Side-chain replacements in an antibody Fv directed at a DUF5318 protein

The target is a DUF5318 domain-containing protein from Actinomycetota, with the sequence: MLATVDYTLAKRALLNDVRTGMTSWTDVCDAHPELMRAAKHVGESSRRDCPVCSKTKLRLVTYVYGDGLREENGRVWPLDVGLSMAADRPGSWCYVVEVCVECQWNHLSEAFVARAV

The starting Fv, numbered sequentially along each of VH and VL, is: VH: EVQLQESGPSLVKPSQTLSLTCSVTGDLDTLHGVSWIRKFPGNKLEYMGYIESTGDTEYHPSLKSRISITRDTSKNQYYLQLNSVTTEDTATYYCASIKGDVWGAGTTVTVSS VL: DIVLTQSPATLSVTPGDSVSLSCRASQSVGLQLHWYQQKSHESPRLLIKYASHRESGIPSRFSGSGSGTDFTLSINSVETEDFGMYFCQQIDSDPYTFGGGTKLEIK

Computed backbone of the complex, before any changes:
Amino acid sequence: MLATVDYTLAKRALLNDVRTGMTSWTDVCDAHPELMRAAKHVGESSRRDCPVCSKTKLRLVTYVYGDGLREENGRVWPLDVGLSMAADRPGSWCYVVEVCVECQWNHLSEAFVARAV
Amino acid sequence: EVQLQESGPSLVKPSQTLSLTCSVTGDLDTLHGVSWIRKFPGNKLEYMGYIESTGDTEYHPSLKSRISITRDTSKNQYYLQLNSVTTEDTATYYCASIKGDVWGAGTTVTVSS
Amino acid sequence: DIVLTQSPATLSVTPGDSVSLSCRASQSVGLQLHWYQQKSHESPRLLIKYASHRESGIPSRFSGSGSGTDFTLSINSVETEDFGMYFCQQIDSDPYTFGGGTKLEIK
């Protein structure tokens, strides 16, 4: 069983700050090189356009954190693998990140925590 | 669903350039780039390199001086060029998705005088 | 380059037997290991990704386990369509590399 956090409102607020000039686009299009590699190689296509550049569909990747993961703790996975890993390990966090491979926009989309069954 | 299909010559002379095409059809949104892999006689597989949908490439270090992987986004085609081939380049060549979940049927290339 | 050593080179079995195929890496690859099947005159087919995650459409008789340097592909109750070559691939470090393969053949 997974408890869910949704980041839609935080995303809208950030994009509004970019539109109004309170935050520069270079501050939000700053995906870490490792995240860019993961998005390009293992990211799942979504049907949503990048909200900044509109040039491509966003890709989804997953971070998984938990005590039982050892060296794999905090690494990036494709969505289906990350959800499976989190579901198998109660107390693990699974963060889903959307990434634009064109402009480097990135933002949390959802987070999940696996509960003990 | 995405489909990949290799095409090109089946016979190339030593010292020439091997040129192959990977044609892509189907749901292009799920394809994030193309890898080229070859299988030698004796069932040995070698990952030759890839090109991502953004145009970025990585090549196997042993091939880096003579390989080129490119694409034409208007034609949904990906290309492999391998310069200065020898008989040791005789293999079945595959294009595949970077994730490895979709493969072309493969094309056998013989390098011989 | 990371060397993947598969053993045994050949397994001869009767349909219905259960088998395990080994893949050992020359250095740790974490969970960054895939398994492929290749039958005669076919392209490779992804079976297991990230050591243990079965690809969509792959029968449940296939399972993967292991981490670091030691990995196993298990096939419970081999069926006649399972005969062919099996390869492991590491995707931890460039260049990505494949094992030498295990041939599963009918006894």

All structures and outcomes described here are computed predictions, and none is an experimental measurement.

The first step makes the replacements VH Thr30→Leu and VL Lys49→Arg, and predicted affinity shows no real departure from the starting design, which remains the baseline. Arginine keeps the framework lysine's salt bridge to target Asp80, suggesting that either cation serves. VH position 30 gives up a marginal contact with target Ser45. Elsewhere VH Glu52 gains a salt bridge to target Arg59, while some other VH contacts lapse.

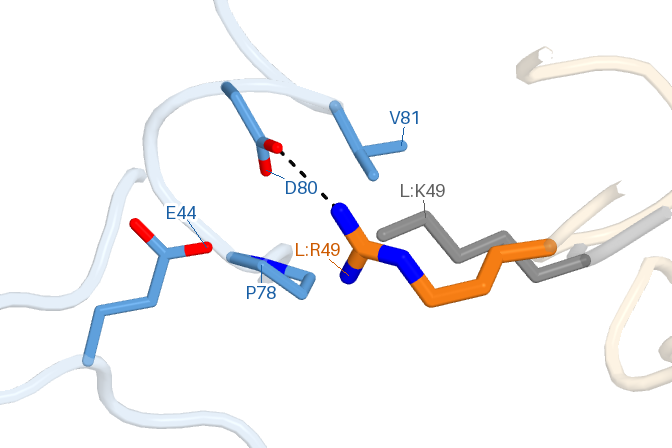
VL Lys49→Arg is shown with the old side chain in gray, the new one in orange and target Glu44, Pro78, Asp80 and Val81 in blue. These views use one predicted model apiece and draw its polar contacts as dashes; the text follows the consensus of the predictions, so the two can differ.

For the variant with VH Asp56→Trp and VL Lys49→Asn, binding is predicted to deteriorate sharply. The original residues form salt bridges with target Lys40 and Asp80, respectively, and neither neutral replacement can do the same. No reliable pose emerges, so the loss of charge pairing is only an inferred cause.

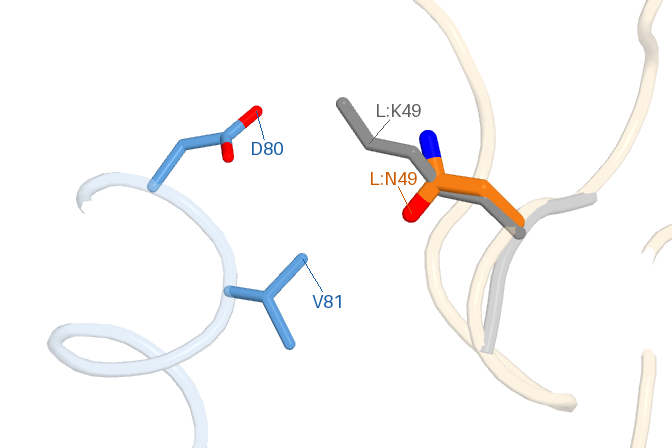
VL Lys49→Asn is overlaid on the baseline pose beside target Asp80 and Val81.

VH Glu52→Asp with VH Glu58→Tyr gives a far better predicted binder, which becomes the baseline. VH Glu52 packs against target Lys40, pairs with its charge and hydrogen-bonds to target His41, whereas the shorter aspartate only grazes both. Neither residue at VH position 58 makes a steady target contact, and hydrogen bonds from VH His32, Tyr50 and Lys99 disappear. The contacts do not explain the gain, and neither replacement can be credited alone.

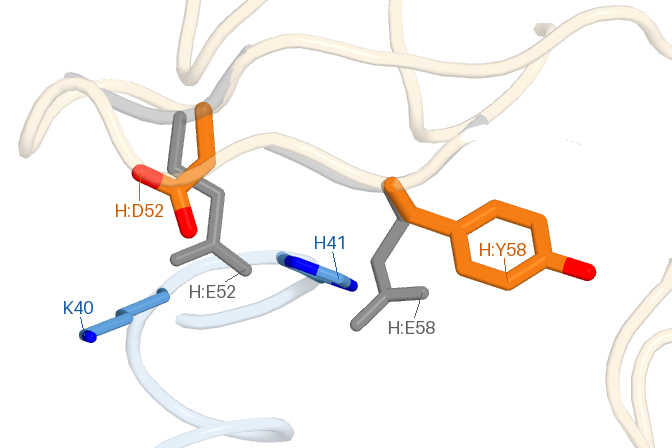
VH Glu52→Asp and Glu58→Tyr are shown with target Lys40 and His41.

Against this baseline, VH Thr54→Tyr with VH Ile98→Asp is modelled as much weaker. The threonine lies against target Lys40 and Val101, and the isoleucine against target His41. The variant cannot be placed with confidence; a bulky ring may crowd the first site, or a carboxylate may be costly to bury at the second.

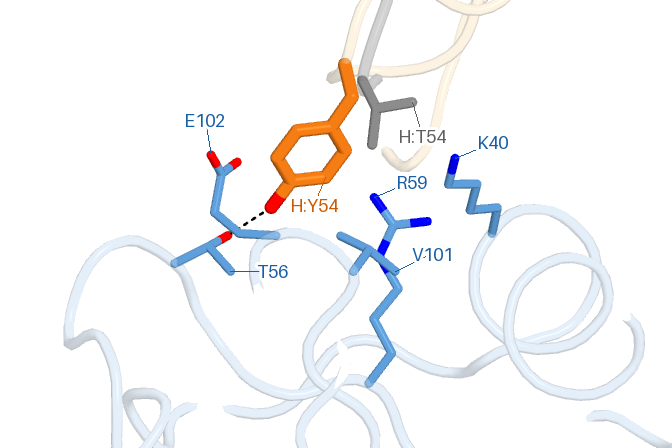
VH Thr54→Tyr is shown among target Lys40, Thr56, Arg59, Val101 and Glu102.

The next step assesses VH His32→Gln with VH Asp52→Asn, whose computed binding falls far below the baseline. VH His32 hydrogen-bonds to the backbone of target Gly43 and rests on target Arg59, while VH Asp52 lightly touches target Lys40 and His41. With no dependable structure for the variant, altered hydrogen-bond geometry and the loss of a negative charge near the lysine both remain possible causes.

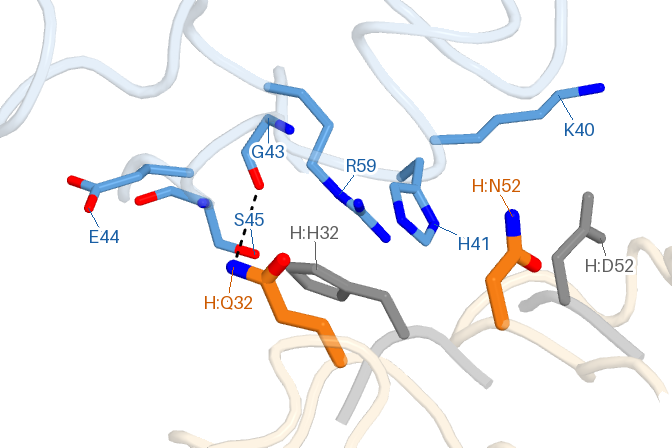
VH His32→Gln and Asp52→Asn are shown with target Lys40, His41, Gly43 and Arg59.

With VL Gly30→Arg and VL Tyr50→Gly, predicted affinity declines steeply. The tyrosine packs against target Trp77, Pro78 and Val81, a hydrophobic patch that glycine has no side chain to cover. The Fv adopts a different pose, in which VL Gly50 merely brushes target Met22, and VL position 30 exchanges a slight contact with target Glu72 for a salt bridge to target Asp17. That new pairing apparently cannot make up for the original arrangement.

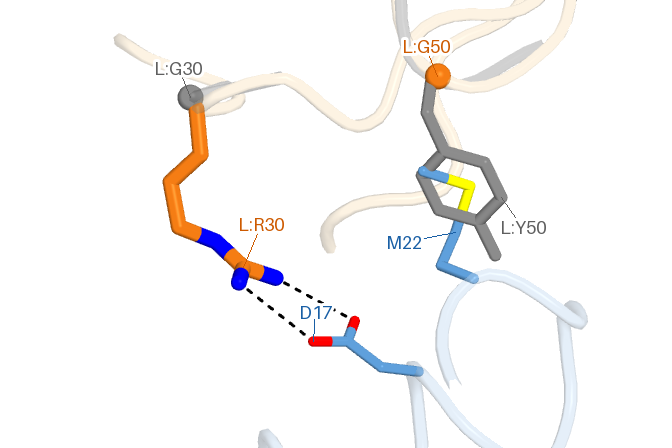
VL Tyr50→Gly and Gly30→Arg are shown near target Asp17 and Met22, with the earlier binder overlaid on the variant's pose.

For VH Ile98→Leu with VL Asp92→Trp, binding is expected to deteriorate greatly. Leucine still packs against target His41, and tryptophan lies against target Arg75, which the aspartate hardly reaches. These contacts leave the loss unexplained, although altered branching or the removal of an acid near the arginine could matter.

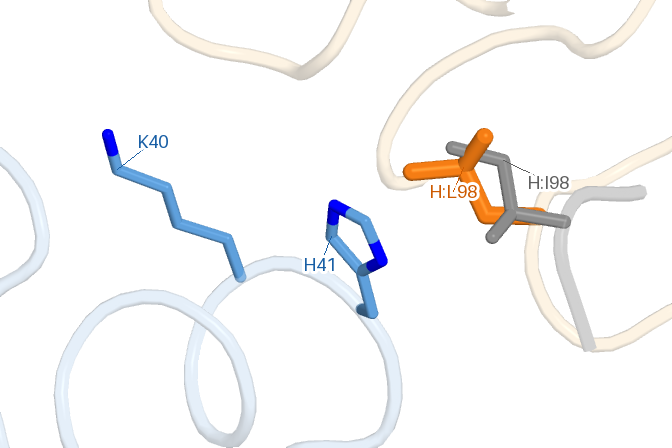
VH Ile98→Leu is shown beside target Lys40 and His41.

VH His32→Asn with VL Asp94→Glu yields a better predicted binder, and both replacements enter the baseline. Asparagine keeps the hydrogen bond to the target backbone at Gly43, adds one at Lys40, and packs against target Lys40 and His41 instead of Arg59. Either acid at VL position 94 pairs with target Arg37, and the backbone of VH Asp29 loses its hydrogen bond to target Ser45. The fit of a compact amide against the target backbone is a plausible source of the gain, though the step does not isolate it.

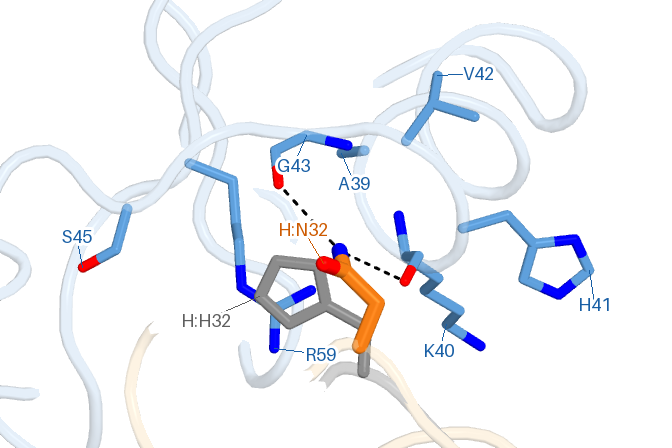
VH His32→Asn is shown with target Lys40, His41, Gly43, Ser45 and Arg59.

Relative to the new baseline, VH Asn32→His with VH Ser53→Val is computed to be much weaker. Histidine returns to target Arg59 and gives up the backbone bond at target Lys40, while valine lacks the hydroxyl through which serine bonds to that arginine. Both losses may contribute, and new contacts from VH Lys99 to target Glu44 and from VL Ser28 to target Glu71 do not offset them.

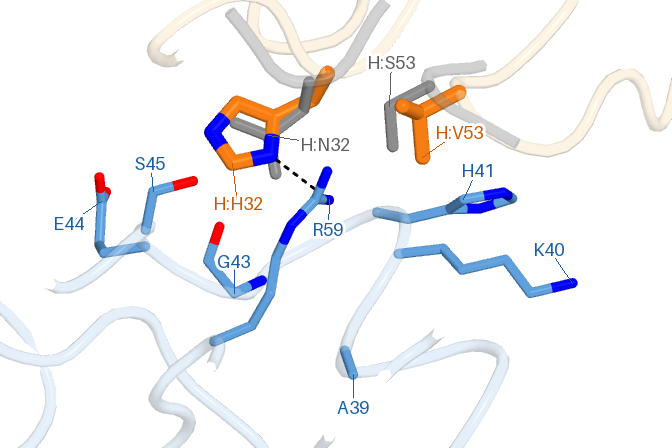
VH Asn32→His and Ser53→Val are shown with target Lys40, Gly43, Glu44 and Arg59.

The variant assessed next carries VH Asp29→Lys and VH Thr54→Asp, and its predicted binding is far weaker than the baseline's. VH Asp29 only skims target Ser45, whereas VH Thr54 packs against target Lys40 and Val101. No trustworthy pose is found. A charge beside the valine may be unfavorable, but the charge reversal at VH position 29 could also be responsible.

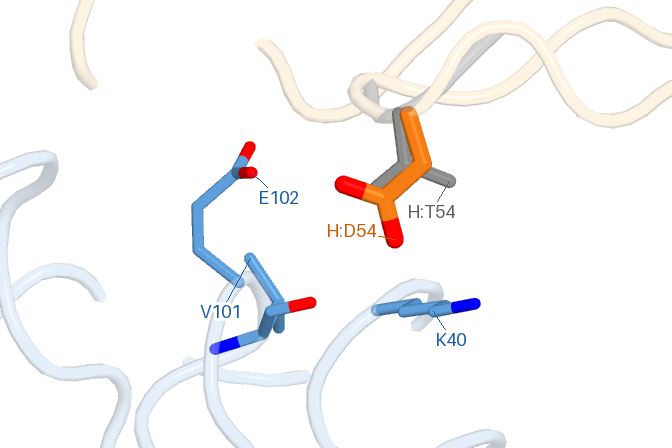
VH Thr54→Asp is overlaid on the baseline pose beside target Lys40, Val101 and Glu102.

With VH Asn32→His and VL His53→Phe, modelled affinity declines from the baseline. Phenylalanine retains the packing on target Val81 and extends it to target Ser84, although VL Lys49 loses its own contact with that valine. VH His32 again bonds to the target backbone at Gly43 but not Lys40, which may outweigh any benefit from the larger ring in VL.

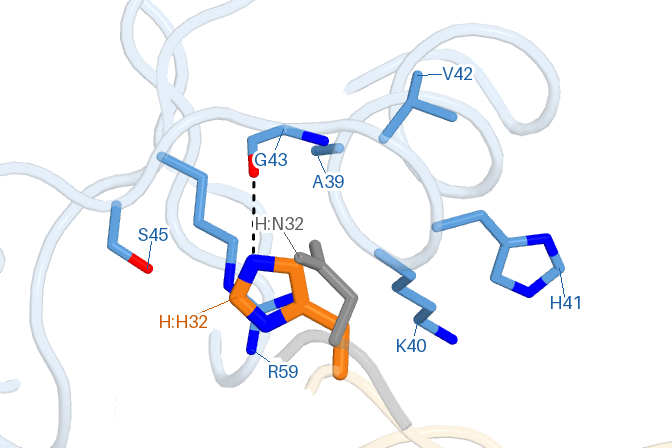
VH Asn32→His is shown with target Lys40, His41, Gly43 and Arg59.

For VH Asn32→His paired with VL Asp92→Asn, binding is predicted to worsen. VL position 92 goes from no steady contact to a faint one with target Arg75. The histidine and the backbone of VH Asp29 both hydrogen-bond to target Ser45, but the asparagine's contacts with target Lys40 and His41 are gone. Since the VL contacts change so little, this step strengthens the inference that asparagine suits VH position 32 better than histidine.

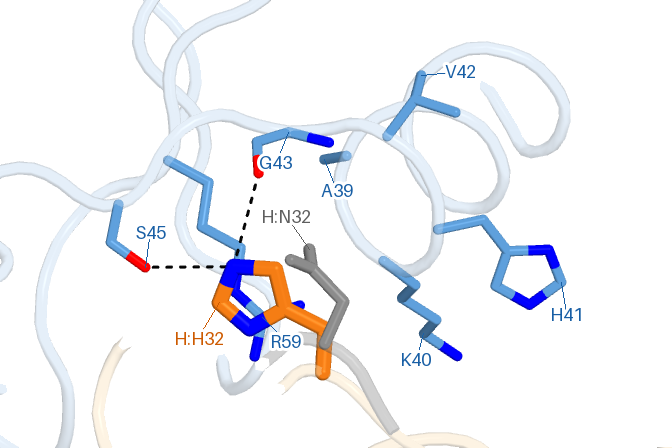
VH Asn32→His is shown with target Lys40, His41, Gly43, Ser45 and Arg59.

VH Asn32→Gly with VH Thr54→Val makes a far worse predicted binder. Valine preserves the packing on target Lys40 and Val101, but glycine loses the bonds to the target backbone and scarcely reaches target Lys40 and Arg59. VH Ser53 also releases that arginine, while VH Lys99 gains bonds to target Gly43 and Glu44. The missing amide is the more visible explanation, although the threonine hydroxyl may matter too.

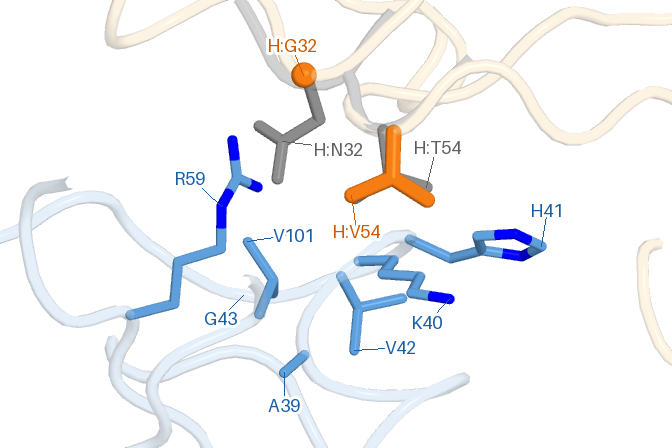
VH Asn32→Gly and Thr54→Val are shown with target Lys40, Gly43, Arg59 and Val101.

Compared with the baseline, VH Asn32→Leu with VL Leu31→Gly is modelled as far weaker. VH Leu32 packs against target His41, Val42, Gly43 and Arg59, but its side chain cannot form hydrogen bonds. VL Gly31 abandons target Trp77 and keeps only a trace of the contact with target Glu72. VL Glu94 also loses its salt bridge to target Arg37, and new bonds from VL Ser28 and Asp92 to target Glu71 and Arg75 appear insufficient to compensate.

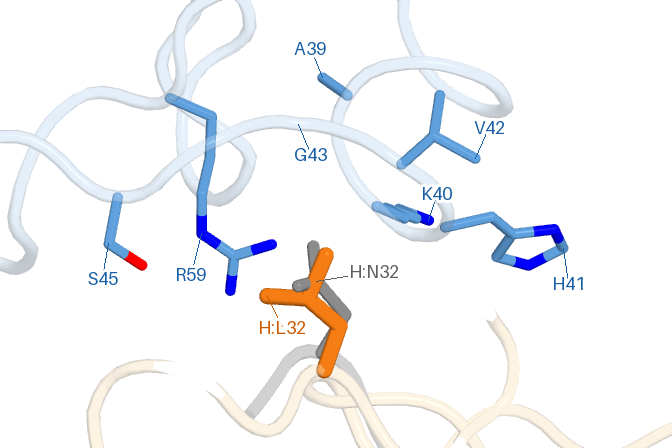
VH Asn32→Leu is shown with target Lys40, His41, Val42, Gly43 and Arg59.

Assessed together, VL His53→Leu and VL Tyr96→Asp give computed binding far below the baseline. Leucine keeps the contact with target Val81 and adds target Asp80, while VL Lys49 slips off the valine. The aspartate makes no lasting contact in place of the tyrosine's hydrogen bond to target Arg37, perhaps because it is too short despite its complementary charge. An added bond from VH Asn32 to the backbone of target His41 does not rescue the variant.

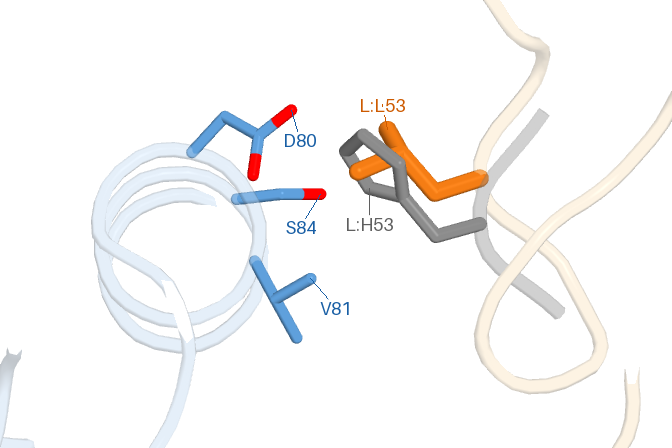
VL His53→Leu is shown beside target Asp80, Val81 and Ser84.

With VH Asp56→Thr and VL Leu31→Asp, predicted affinity drops sharply. Threonine removes the charge that pairs with target Lys40, and aspartate puts an acid where leucine lies against target Glu72 and Trp77. The variant has no well-defined pose, so the lost salt bridge and repulsion from the glutamate are inferences from the baseline structure.

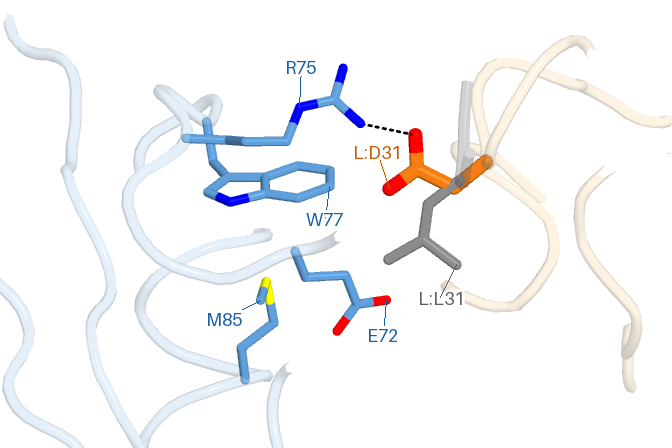
VL Leu31→Asp is shown with target Glu72, Arg75, Trp77 and Met85.

For VH Ile98→Asp with VL Tyr96→Ala, binding is expected to deteriorate severely. The replacements remove the hydrophobic side chain resting on target His41 and the hydroxyl bonded to target Arg37. As in the earlier step containing VH Asp98, the complex cannot be modelled with confidence, which suggests, without isolating the effect, that an acid is poorly tolerated there.

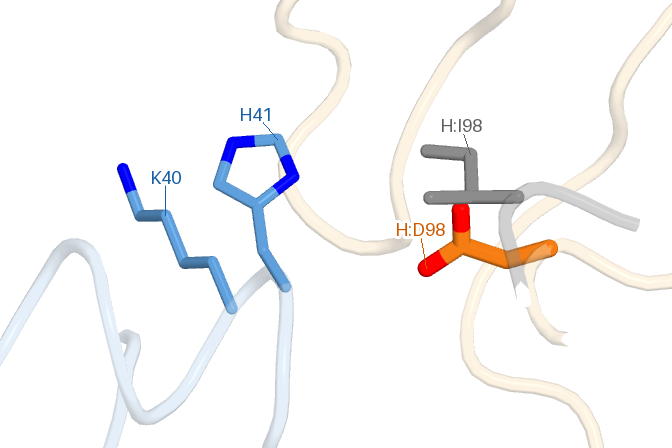
VH Ile98→Asp is shown beside target Lys40 and His41.

VH Asp56→Tyr with VL His53→Arg produces a much worse predicted binder. The acid paired with target Lys40 is removed, and a long cation replaces the ring lying on target Val81. The pose is uncertain, as it is for every variant lacking VH Asp56, which points to that salt bridge even though each also carries another replacement.

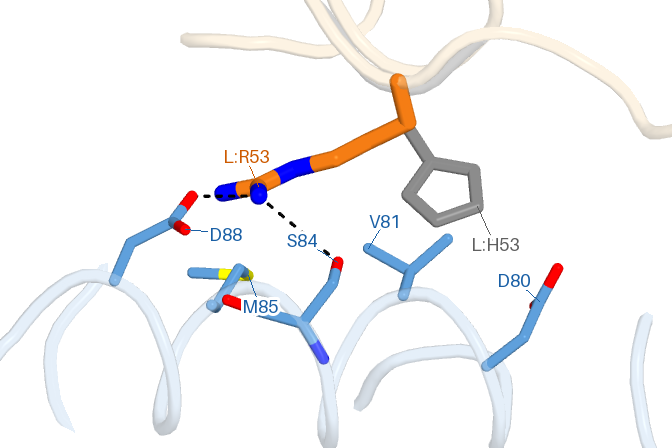
VL His53→Arg is shown with target Asp80, Val81, Ser84, Met85 and Asp88.

The best design overall carries VH His32→Asn, Glu52→Asp and Glu58→Tyr together with VL Asp94→Glu. Its interface is modelled with confidence, and it is predicted to bind far better than the starting Fv. Its sequence is: VH: EVQLQESGPSLVKPSQTLSLTCSVTGDLDTLNGVSWIRKFPGNKLEYMGYIDSTGDTYYHPSLKSRISITRDTSKNQYYLQLNSVTTEDTATYYCASIKGDVWGAGTTVTVSS VL: DIVLTQSPATLSVTPGDSVSLSCRASQSVGLQLHWYQQKSHESPRLLIKYASHRESGIPSRFSGSGSGTDFTLSINSVETEDFGMYFCQQIDSEPYTFGGGTKLEIK

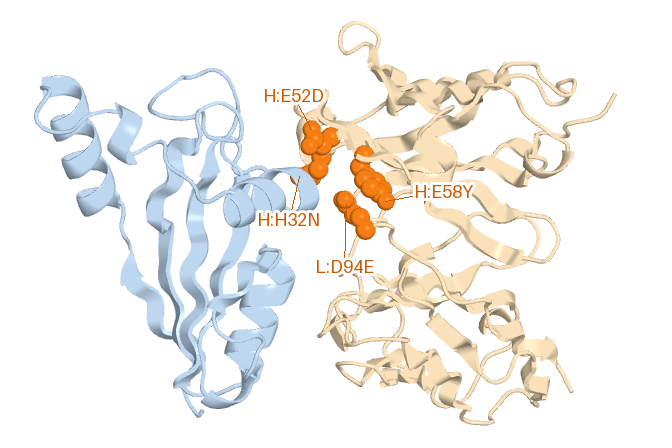
The whole final complex is shown with the target in pale blue, the binder in pale orange and the side chains that differ from the start as orange spheres.

The predictions favor a binder whose VH surrounds the target segment from Lys40 to Gly43 with compact side chains. VH Asn32 supplies a short amide for the target backbone, VH Asp56 an acid for target Lys40, and VH Ser53 a hydroxyl for target Arg59. VH Thr54 fits against target Lys40 and Val101, VH Tyr50, Asp52 and Ile98 pack around target His41, and VH Lys99 rests on target Val42. VH Asp52 and Tyr58 are favored as a pair, for reasons the contacts do not reveal.

In VL, the predictions favor hydrophobic or ring-bearing side chains at Leu31, Tyr50 and His53 over target Trp77, Pro78 and Val81. They also favor a cation at VL position 49 for target Asp80, and an acid at VL position 94 with tyrosine at 96 for target Arg37. VL Glu55 remains near the like charge of target Asp80, an untested feature. Although the replacements all come in pairs, the modelled outcomes argue against neutralizing the salt bridges, reducing packing residues to glycine, or placing aspartate at VH positions 54 and 98 or VL positions 31 and 96. Added contacts elsewhere do not by themselves bring stronger predicted binding.